Biochemist: An arginine on a target helix sits among the antibody's loops. The target is a virulence factor domain-containing protein from Chloroflexota, possibly just one domain.

Target sequence: MTKVQIISWRDIPVQVRVKNGRFRQSQKLSSRFQQTVYRAAYRDKAIYGDAYREEWTLSKWQGREGEGGDVLTAVSAELEAAYNDERLDQLARNKGYEPHDN

Starting antibody Fv: VH: EVQLEQSGAELMKPGASVKISCKATGYLSTKKSFEWIKQRPGHSLEWIGEINSKTQLTYYNEKVKGKVTFTADASSNTAYMQLSSLTSEDSAVYYCARVLNGVLYWGQGTTLTVSS VL: DIELTQSPATLSVTPGDSVSLSCRASQSVDILLHWYQQKSHESPRLLIKYATTLVSGIPSRFSGSGSGTDFTLSINSVETEDFGVYFCQQSMKGSFTFGGGTKLDIK

Computed backbone of the complex, before any changes:
Amino acid sequence: MTKVQIISWRDIPVQVRVKNGRFRQSQKLSSRFQQTVYRAAYRDKAIYGDAYREEWTLSKWQGREGEGGDVLTAVSAELEAAYNDERLDQLARNKGYEPHDN
Amino acid sequence: EVQLEQSGAELMKPGASVKISCKATGYLSTKKSFEWIKQRPGHSLEWIGEINSKTQLTYYNEKVKGKVTFTADASSNTAYMQLSSLTSEDSAVYYCARVLNGVLYWGQGTTLTVSS
Amino acid sequence: DIELTQSPATLSVTPGDSVSLSCRASQSVDILLHWYQQKSHESPRLLIKYATTLVSGIPSRFSGSGSGTDFTLSINSVETEDFGVYFCQQSMKGSFTFGGGTKLDIK
Repeated sequence: MTKVQIISWRDIPVQVRVKNGRFRQSQKLSSRFQQTVYRAAYRDKAIYGDAYREEWTLSKWQGREGEGGDVLTAVSAELEAAYNDERLDQLARNKGYEPHDN
Repeated sequence: EVQLEQSGAELMKPGASVKISCKATGYLSTKKSFEWIKQRPGHSLEWIGEINSKTQLTYYNEKVKGKVTFTADASSNTAYMQLSSLTSEDSAVYYCARVLNGVLYWGQGTTLTVSS
Repeated sequence: DIELTQSPATLSVTPGDSVSLSCRASQSVDILLHWYQQKSHESPRLLIKYATTLVSGIPSRFSGSGSGTDFTLSINSVETEDFGVYFCQQSMKGSFTFGGGTKLDIK
């Protein structure tokens, strides 16, 4: 069973990591994710100080069936699809956080 | 005061590999990122990339992709830059730096000379 | 990447002259532009942060102005210790870039 971890800036994902036994691989998402991080950090003035570099996070490792390389590709594609341009724009406008349902 | 201490000068032959270290002390020891900057003699400064020692997330300048590998040890607050397949174009001063209050604070530099 | 273009490349002056050094960004960097002095065989020394803020311990003859894409470093009454190379650097992006430098020489 492959384990998956996502690296994010606040609620904005930027990289997927997989491990399976000794297999290790990672992939950065498309550049629009990092661009969204810069936009969010600018809006919150996080780029003016230290918060941009201090607020990177790691998800817990989560299990996913499949071979490591196939899982990496699949999870990356799912994130690319789930984070359309509208959702990324909302994250940028909301300082890197998902909007509340309220 | 803030300190970044780099390993000493290196004289290397073409084709070899070298690892340069940078240790943060003082207030900078609480930060997570290390920046690396290259300066060839008579040239401007060139950002090589960064590593976050907490997440191990790396960013490389496209010009150095495949040449340079960053690693970091959060517990010792030390970052490393490995250069492989050295050529004379790698001869430069290499600086590590850290961002504090949004601006760069620099190490003393490590001179790398690659000669046959 | 955000390109920073510095001018002039070299500026020859007599001590006591006042000078202005230019840095132009290829896109807006707001006030996230910093100025450094570098002397031979030394690390860069931060002079001005955030376009206009003089760093503690830097002589008041140094000043910075500008925002967006056009920035100026000014030295009022250049002293002999001021000769060296001056770089601008942007921090708008995590991928920092530096200007090509302006060399300030004695005439």

Structural biologist: That is Arg53, which forms salt bridges with H:Glu35 and H:Glu50. H: and L: mark the heavy and light chains, target residues have no prefix, and numbering runs sequentially along each chain. All structures and binding effects here are computed predictions, not laboratory measurements.

Biochemist: In the first trial, is H:T55S likely to strengthen binding?

Structural biologist: No, it probably weakens it greatly. In CDR-H2, H:Thr55 rests against Trp56 and Leu58, and its backbone hydrogen-bonds to Arg17. Serine yields no reliable bound structure, suggesting that threonine's methyl matters against this nonpolar patch.

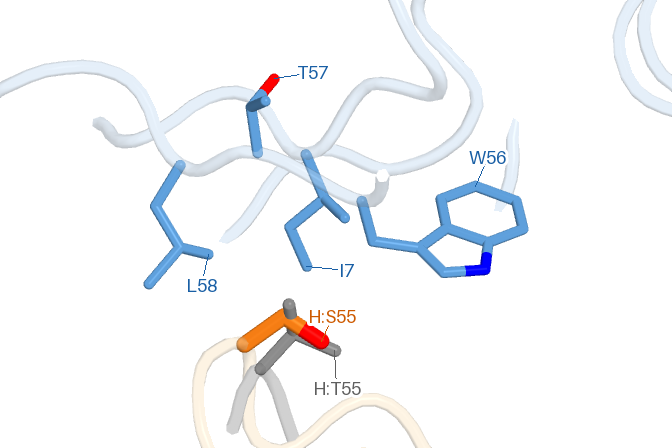
H:T55S near Trp56 and Leu58, with the old side chain gray, the new one orange and target residues blue. Each close-up shows one of several predicted models, with close polar atoms joined by dashes; the text goes by what most predictions agree on, which may be fewer bonds.

Biochemist: Does L:G94L improve binding, or is it a liability?

Structural biologist: It's a major predicted liability. The CDR-L3 glycine's backbone hydrogen bond to Tyr38 gives way to leucine packing, and L:Lys93 loses Tyr38. The loop may have little room for a side chain here.

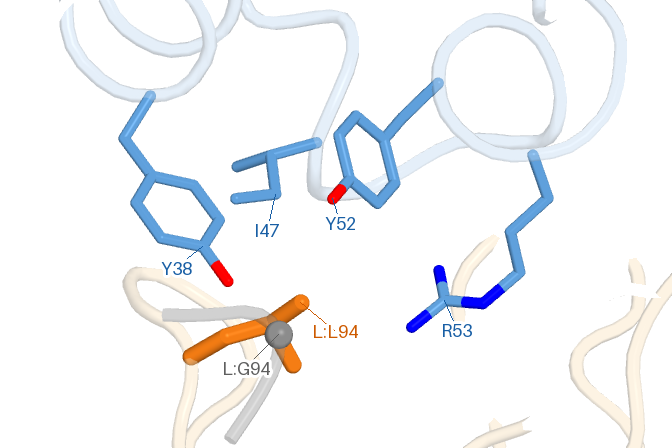
L:G94L near Tyr38 and Arg53.

Biochemist: Would you expect H:N52I + H:V99L to help this binder engage the target?

Structural biologist: No, it should hinder engagement. In CDR-H2, isoleucine touches Arg53 and Trp56 but cannot make asparagine's hydrogen bond to the Arg53 backbone. In CDR-H3, leucine meets Arg53 as valine does. H:Lys32 also loses its backbone bond to Glu54, though neither replacement can be singled out.

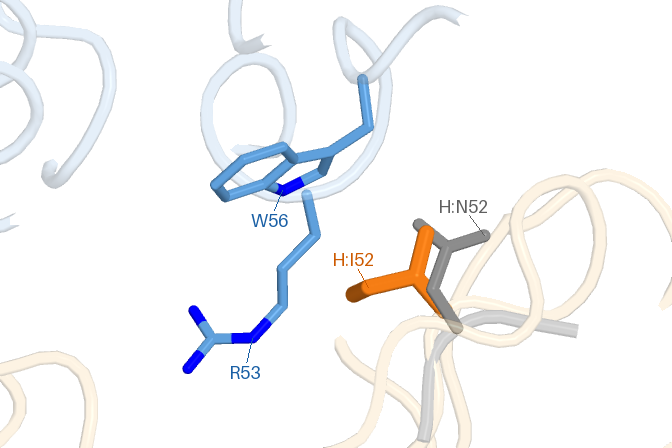
H:N52I beside Arg53 and Trp56.

Biochemist: Is H:Y59I + L:Y50D likely to strengthen binding?

Structural biologist: No, it probably weakens it. H:Tyr59 in CDR-H2 lies against Lys28 and hydrogen-bonds to Gln34; L:Tyr50 in CDR-L2 contacts Tyr48 and bonds to its backbone. Neither shorter replacement keeps a stable contact, so the rings' reach seems useful.

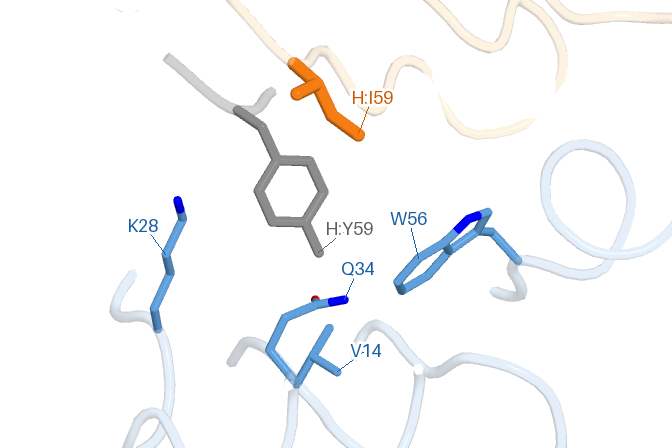
H:Y59I near Lys28 and Gln34.

Biochemist: Does H:S33K + L:M92I improve binding or harm it?

Structural biologist: The prediction is severe harm, with no dependable complex. H:Ser33 in CDR-H1 adjoins Arg53, where lysine could bring crowding and repulsion. L:Met92 in CDR-L3 leans on Tyr42, where branched isoleucine may fit poorly. Either could be responsible.

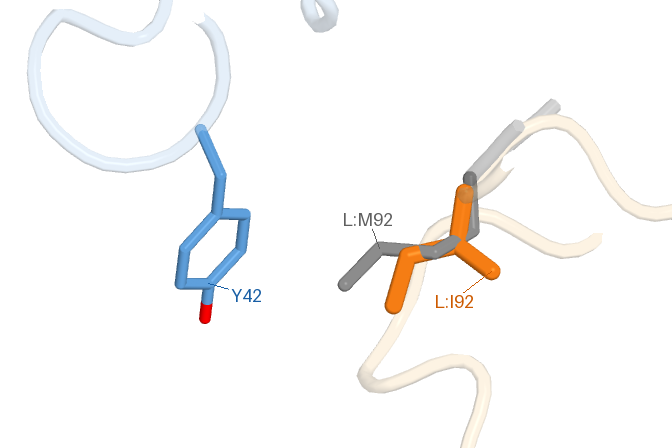
L:M92I beside Tyr42, with the variant laid onto the earlier design's pose.

Biochemist: Would you expect L:D30Q + L:G94E to help?

Structural biologist: No, it should hinder engagement badly. L:Asp30 in CDR-L1 hydrogen-bonds to Tyr42 and Tyr48, and glutamine removes its charge. The variant has no convincing placement. Losing L:Gly94 again is suspicious, but the pair leaves the cause open.

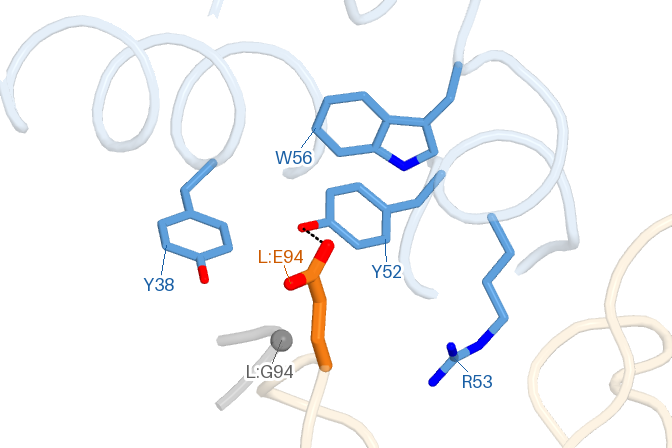
L:G94E near Tyr38, Tyr52 and Arg53.

Biochemist: Is H:L100Y + L:I31T likely to strengthen binding?

Structural biologist: Yes, likely, and this becomes the best design so far. In CDR-L1, threonine's hydroxyl allows a hydrogen bond to Tyr48, where isoleucine offers only packing. In CDR-H3, tyrosine merely grazes Asp50, as leucine does. H:Lys31 gains packing against Asp50, and H:Gln56 a backbone bond to Arg17. Both replacements carry forward, their contributions unresolved.

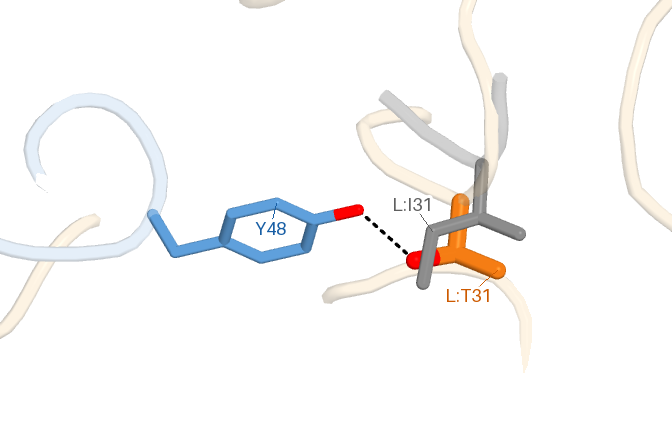
L:I31T beside Tyr48.

Biochemist: Does H:T55V improve binding, or is it a liability?

Structural biologist: It improves predicted binding and is kept. Valine retains threonine's contacts with Arg17, Trp56, Thr57 and Leu58, and adds Ile7. Swapping hydroxyl for methyl preserves the shape and plausibly suits this greasy patch. Elsewhere, H:Ser33 trades Arg53 for a bond to Glu54, H:Asn52 gains Trp56 and L:Met92 bonds to Tyr38, while H:Leu57 loses Ile7 and L:Thr31 its Tyr48 bond.

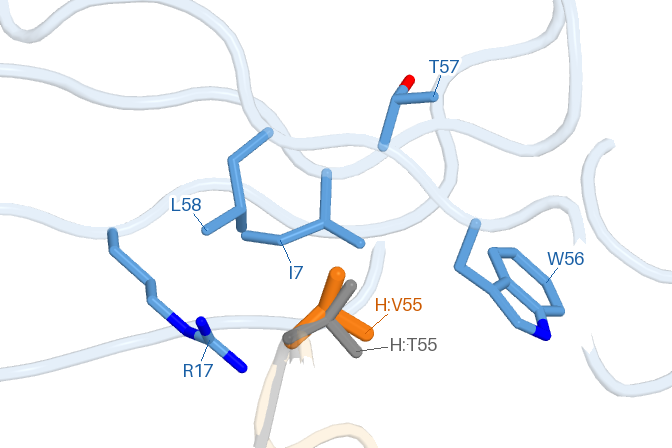
H:T55V among Ile7, Trp56, Thr57 and Leu58.

Biochemist: Would you expect H:L57I + L:D30E to help engagement?

Structural biologist: Yes, it should help, and both join the best design so far. In CDR-H2, isoleucine keeps Val14 and Trp56 and exchanges Gln15 for Lys28. L:Asp30 by now bonds only to Tyr48; glutamate also recovers Tyr42, perhaps through its longer reach. The gain belongs to the pair.

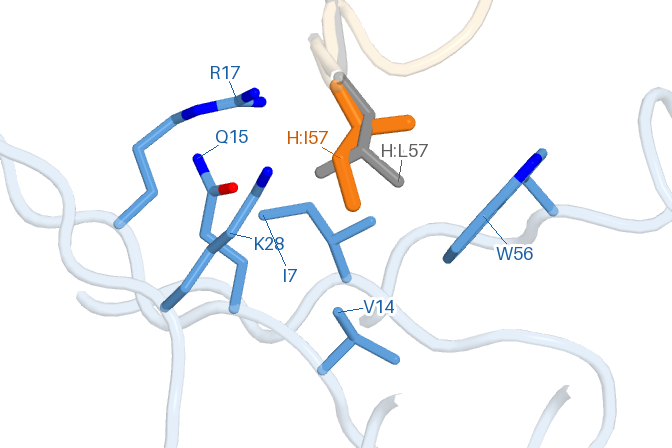
H:L57I near Val14, Gln15, Lys28 and Trp56.

Biochemist: Is H:K31E + L:E30W likely to strengthen binding?

Structural biologist: No, it probably weakens it sharply; no credible complex emerges. H:Lys31 in CDR-H1 forms a salt bridge with Asp50 and touches Glu54, so glutamate would face like charges. Tryptophan removes the carboxylate that accepts hydrogen bonds from Tyr42 and Tyr48. Either change could do damage.

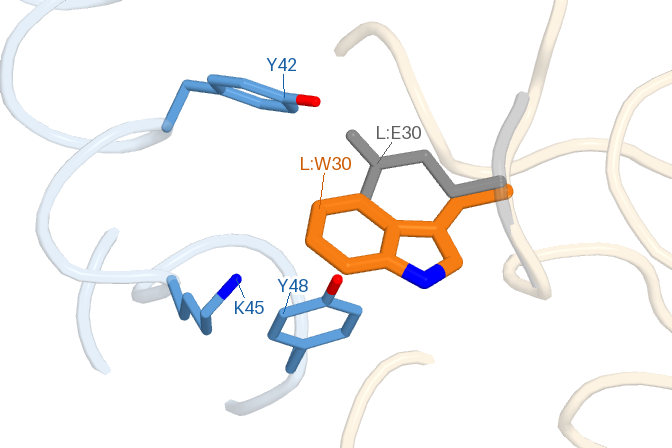
L:E30W near Tyr42, Lys45 and Tyr48.

Biochemist: Does H:V55I improve binding or harm it?

Structural biologist: It's a large liability in the prediction. Isoleucine keeps most of valine's partners but loses Thr57, while H:Ile57 loses Val14 and Lys28. The extra carbon may displace the loop. With serine apparently too small, this spot seems to want valine's size.

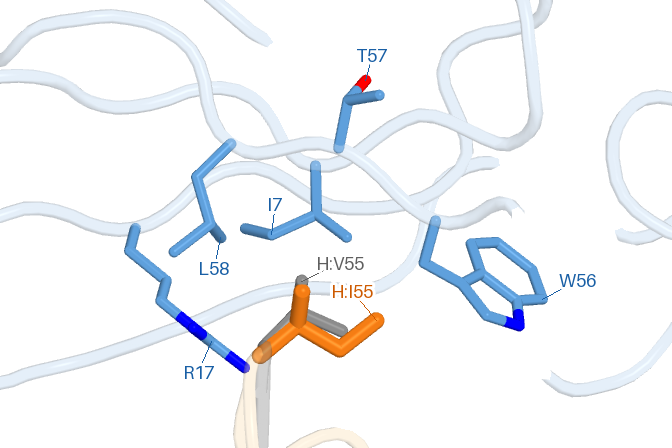
H:V55I among Ile7, Trp56, Thr57 and Leu58.

Biochemist: Would you expect H:N52D + L:T31D to help?

Structural biologist: No, it should hinder engagement severely, leaving no trustworthy bound structure. H:Asn52 bonds to the Arg53 backbone and touches Trp56; aspartate lacks its amide donor and adds charge near Glu54. L:Thr31 only brushes Tyr48. I suspect the heavy-chain replacement, but it is not isolated.

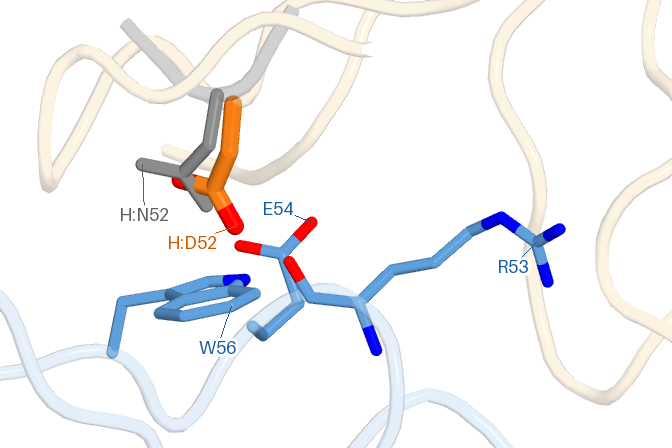
H:N52D near Arg53, Glu54 and Trp56, with the variant laid onto the earlier design's pose.

Biochemist: Is H:S53A + L:S91N likely to strengthen binding?

Structural biologist: No, probably neutral, so neither is kept. H:Ser53 in CDR-H2 has no lasting target contact, nor does alanine. In CDR-L3, serine skims Ile47 and asparagine skims Arg53 too. H:Ile57 gains Gln15, but both replacements seem peripheral.

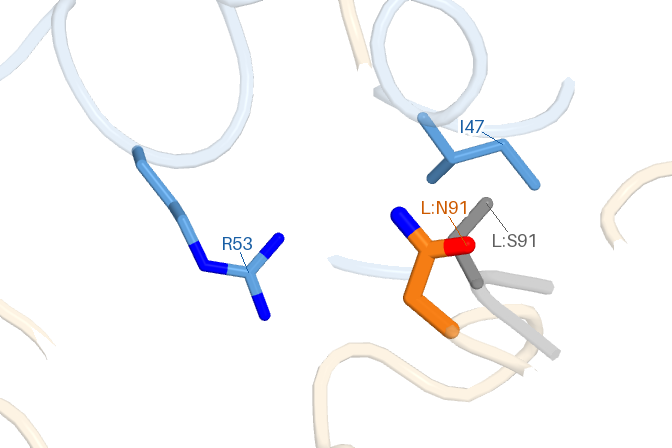
L:S91N near Ile47 and Arg53.

Biochemist: Does H:K31N + H:E50D improve binding, or is it a liability?

Structural biologist: Neither; it's predicted to be neutral and is set aside. Asparagine substitutes a hydrogen bond for lysine's salt bridge to Asp50 and still touches Glu54. In CDR-H2, the shorter acid still pairs with Arg53, and H:Glu35 gains packing there. Preserving these polar partnerships may be enough.

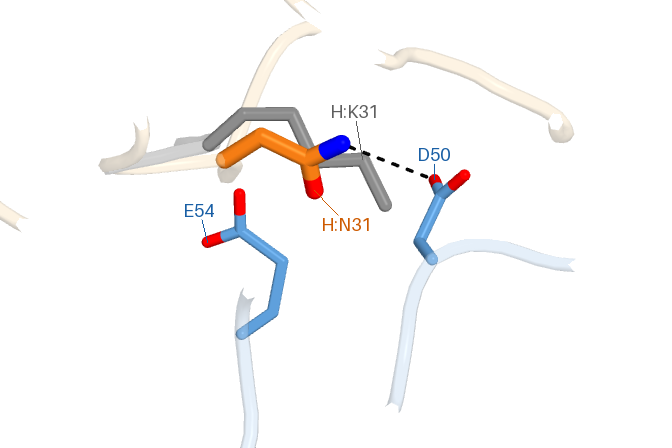
H:K31N beside Asp50 and Glu54.

Biochemist: Would you expect H:V99I to help engagement?

Structural biologist: No, predicted engagement seems unaffected, so valine stays. Both side chains lie against Arg53, and H:Glu35 again adds packing. There appears to be room for another carbon, but no reward.

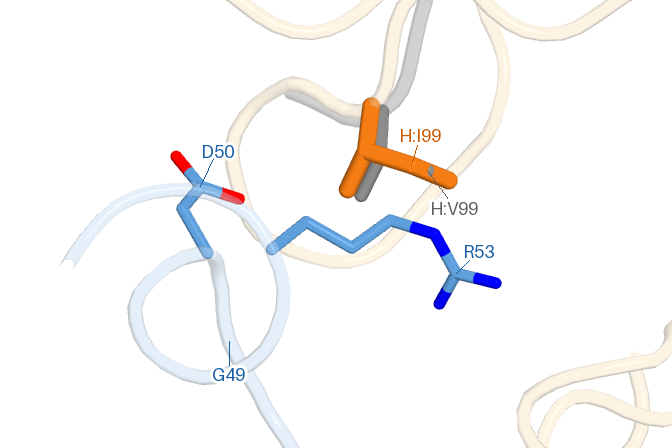
H:V99I near Gly49, Asp50 and Arg53.

Biochemist: Is H:Y59W likely to strengthen binding?

Structural biologist: No, probably neutral, and tyrosine stays. Tryptophan keeps Lys28, Gln34 and Trp56 and adds Val14, while H:Glu50 gains packing with Arg53 and H:Ile57 with Gln15. Either ring seems sufficient; the added contacts bring no evident gain.

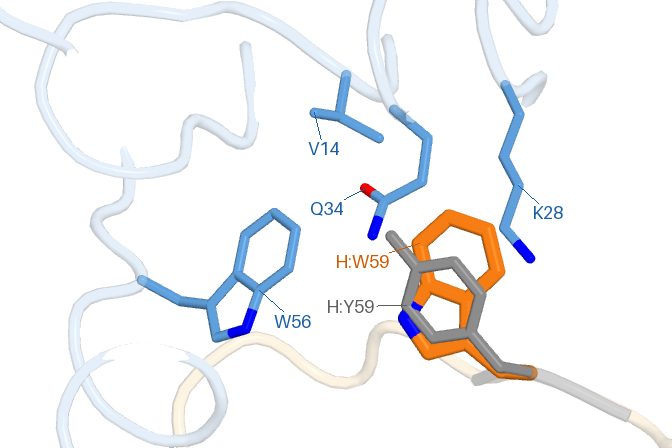
H:Y59W among Val14, Lys28, Gln34 and Trp56.

Biochemist: Does H:Y100F + L:K93G improve binding or harm it?

Structural biologist: Neither, by prediction, and the pair is dropped. Phenylalanine grazes Asp50 just as tyrosine does. In CDR-L3, glycine gives up lysine's packing against Tyr38, only skirting it and Arg53. The hydroxyl and the lysine side chain both look dispensable.

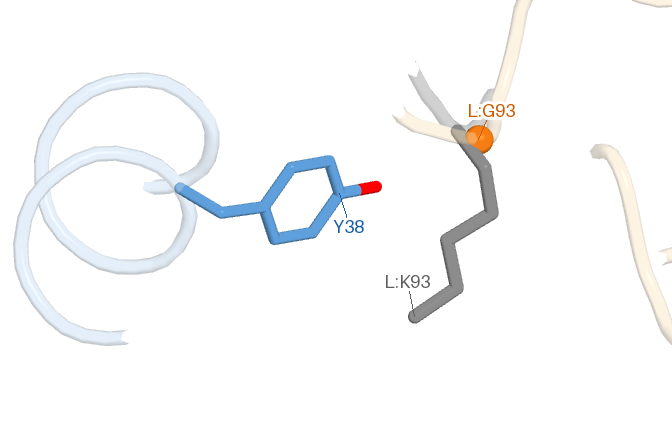
L:K93G beside Tyr38.

Biochemist: Which design comes out best overall?

Structural biologist: The one carrying H:T55V + H:L57I + H:L100Y + L:D30E + L:I31T. It is predicted to bind far better than the start, with a confidently modelled interface.

Final sequence: VH: EVQLEQSGAELMKPGASVKISCKATGYLSTKKSFEWIKQRPGHSLEWIGEINSKVQITYYNEKVKGKVTFTADASSNTAYMQLSSLTSEDSAVYYCARVYNGVLYWGQGTTLTVSS VL: DIELTQSPATLSVTPGDSVSLSCRASQSVETLLHWYQQKSHESPRLLIKYATTLVSGIPSRFSGSGSGTDFTLSINSVETEDFGVYFCQQSMKGSFTFGGGTKLDIK

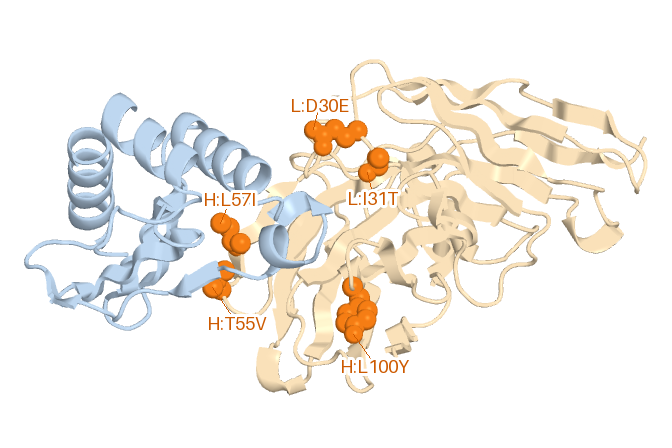
The final complex, with the target pale blue, the binder pale orange and side chains that differ from the start as orange spheres.

Biochemist: What does this target want from a binder?

Structural biologist: The predictions favor acids at H:35 and H:50 around Arg53, with H:Val99 and L:Phe96 alongside and H:Asn52 bonding to its backbone. Asp50 suits a hydrogen-bond donor at H:31, lysine or asparagine, and also bonds to the CDR-H3 backbone.

On the strands, the clearest preference is valine at H:55, against Ile7, Trp56 and Leu58. Beside it, the predictions favor isoleucine at H:57 and an aromatic ring at H:59. Opposite the target's tyrosines, they favor glutamate at L:30, tyrosine at L:50, methionine at L:92 and glycine at L:94.

They argue against serine or isoleucine at H:55 and leucine at L:94. More tentatively, since the evidence comes from paired replacements, avoid acids at H:31 or H:52, lysine at H:33, removing the acid at L:30, and losing the rings at H:59 and L:50.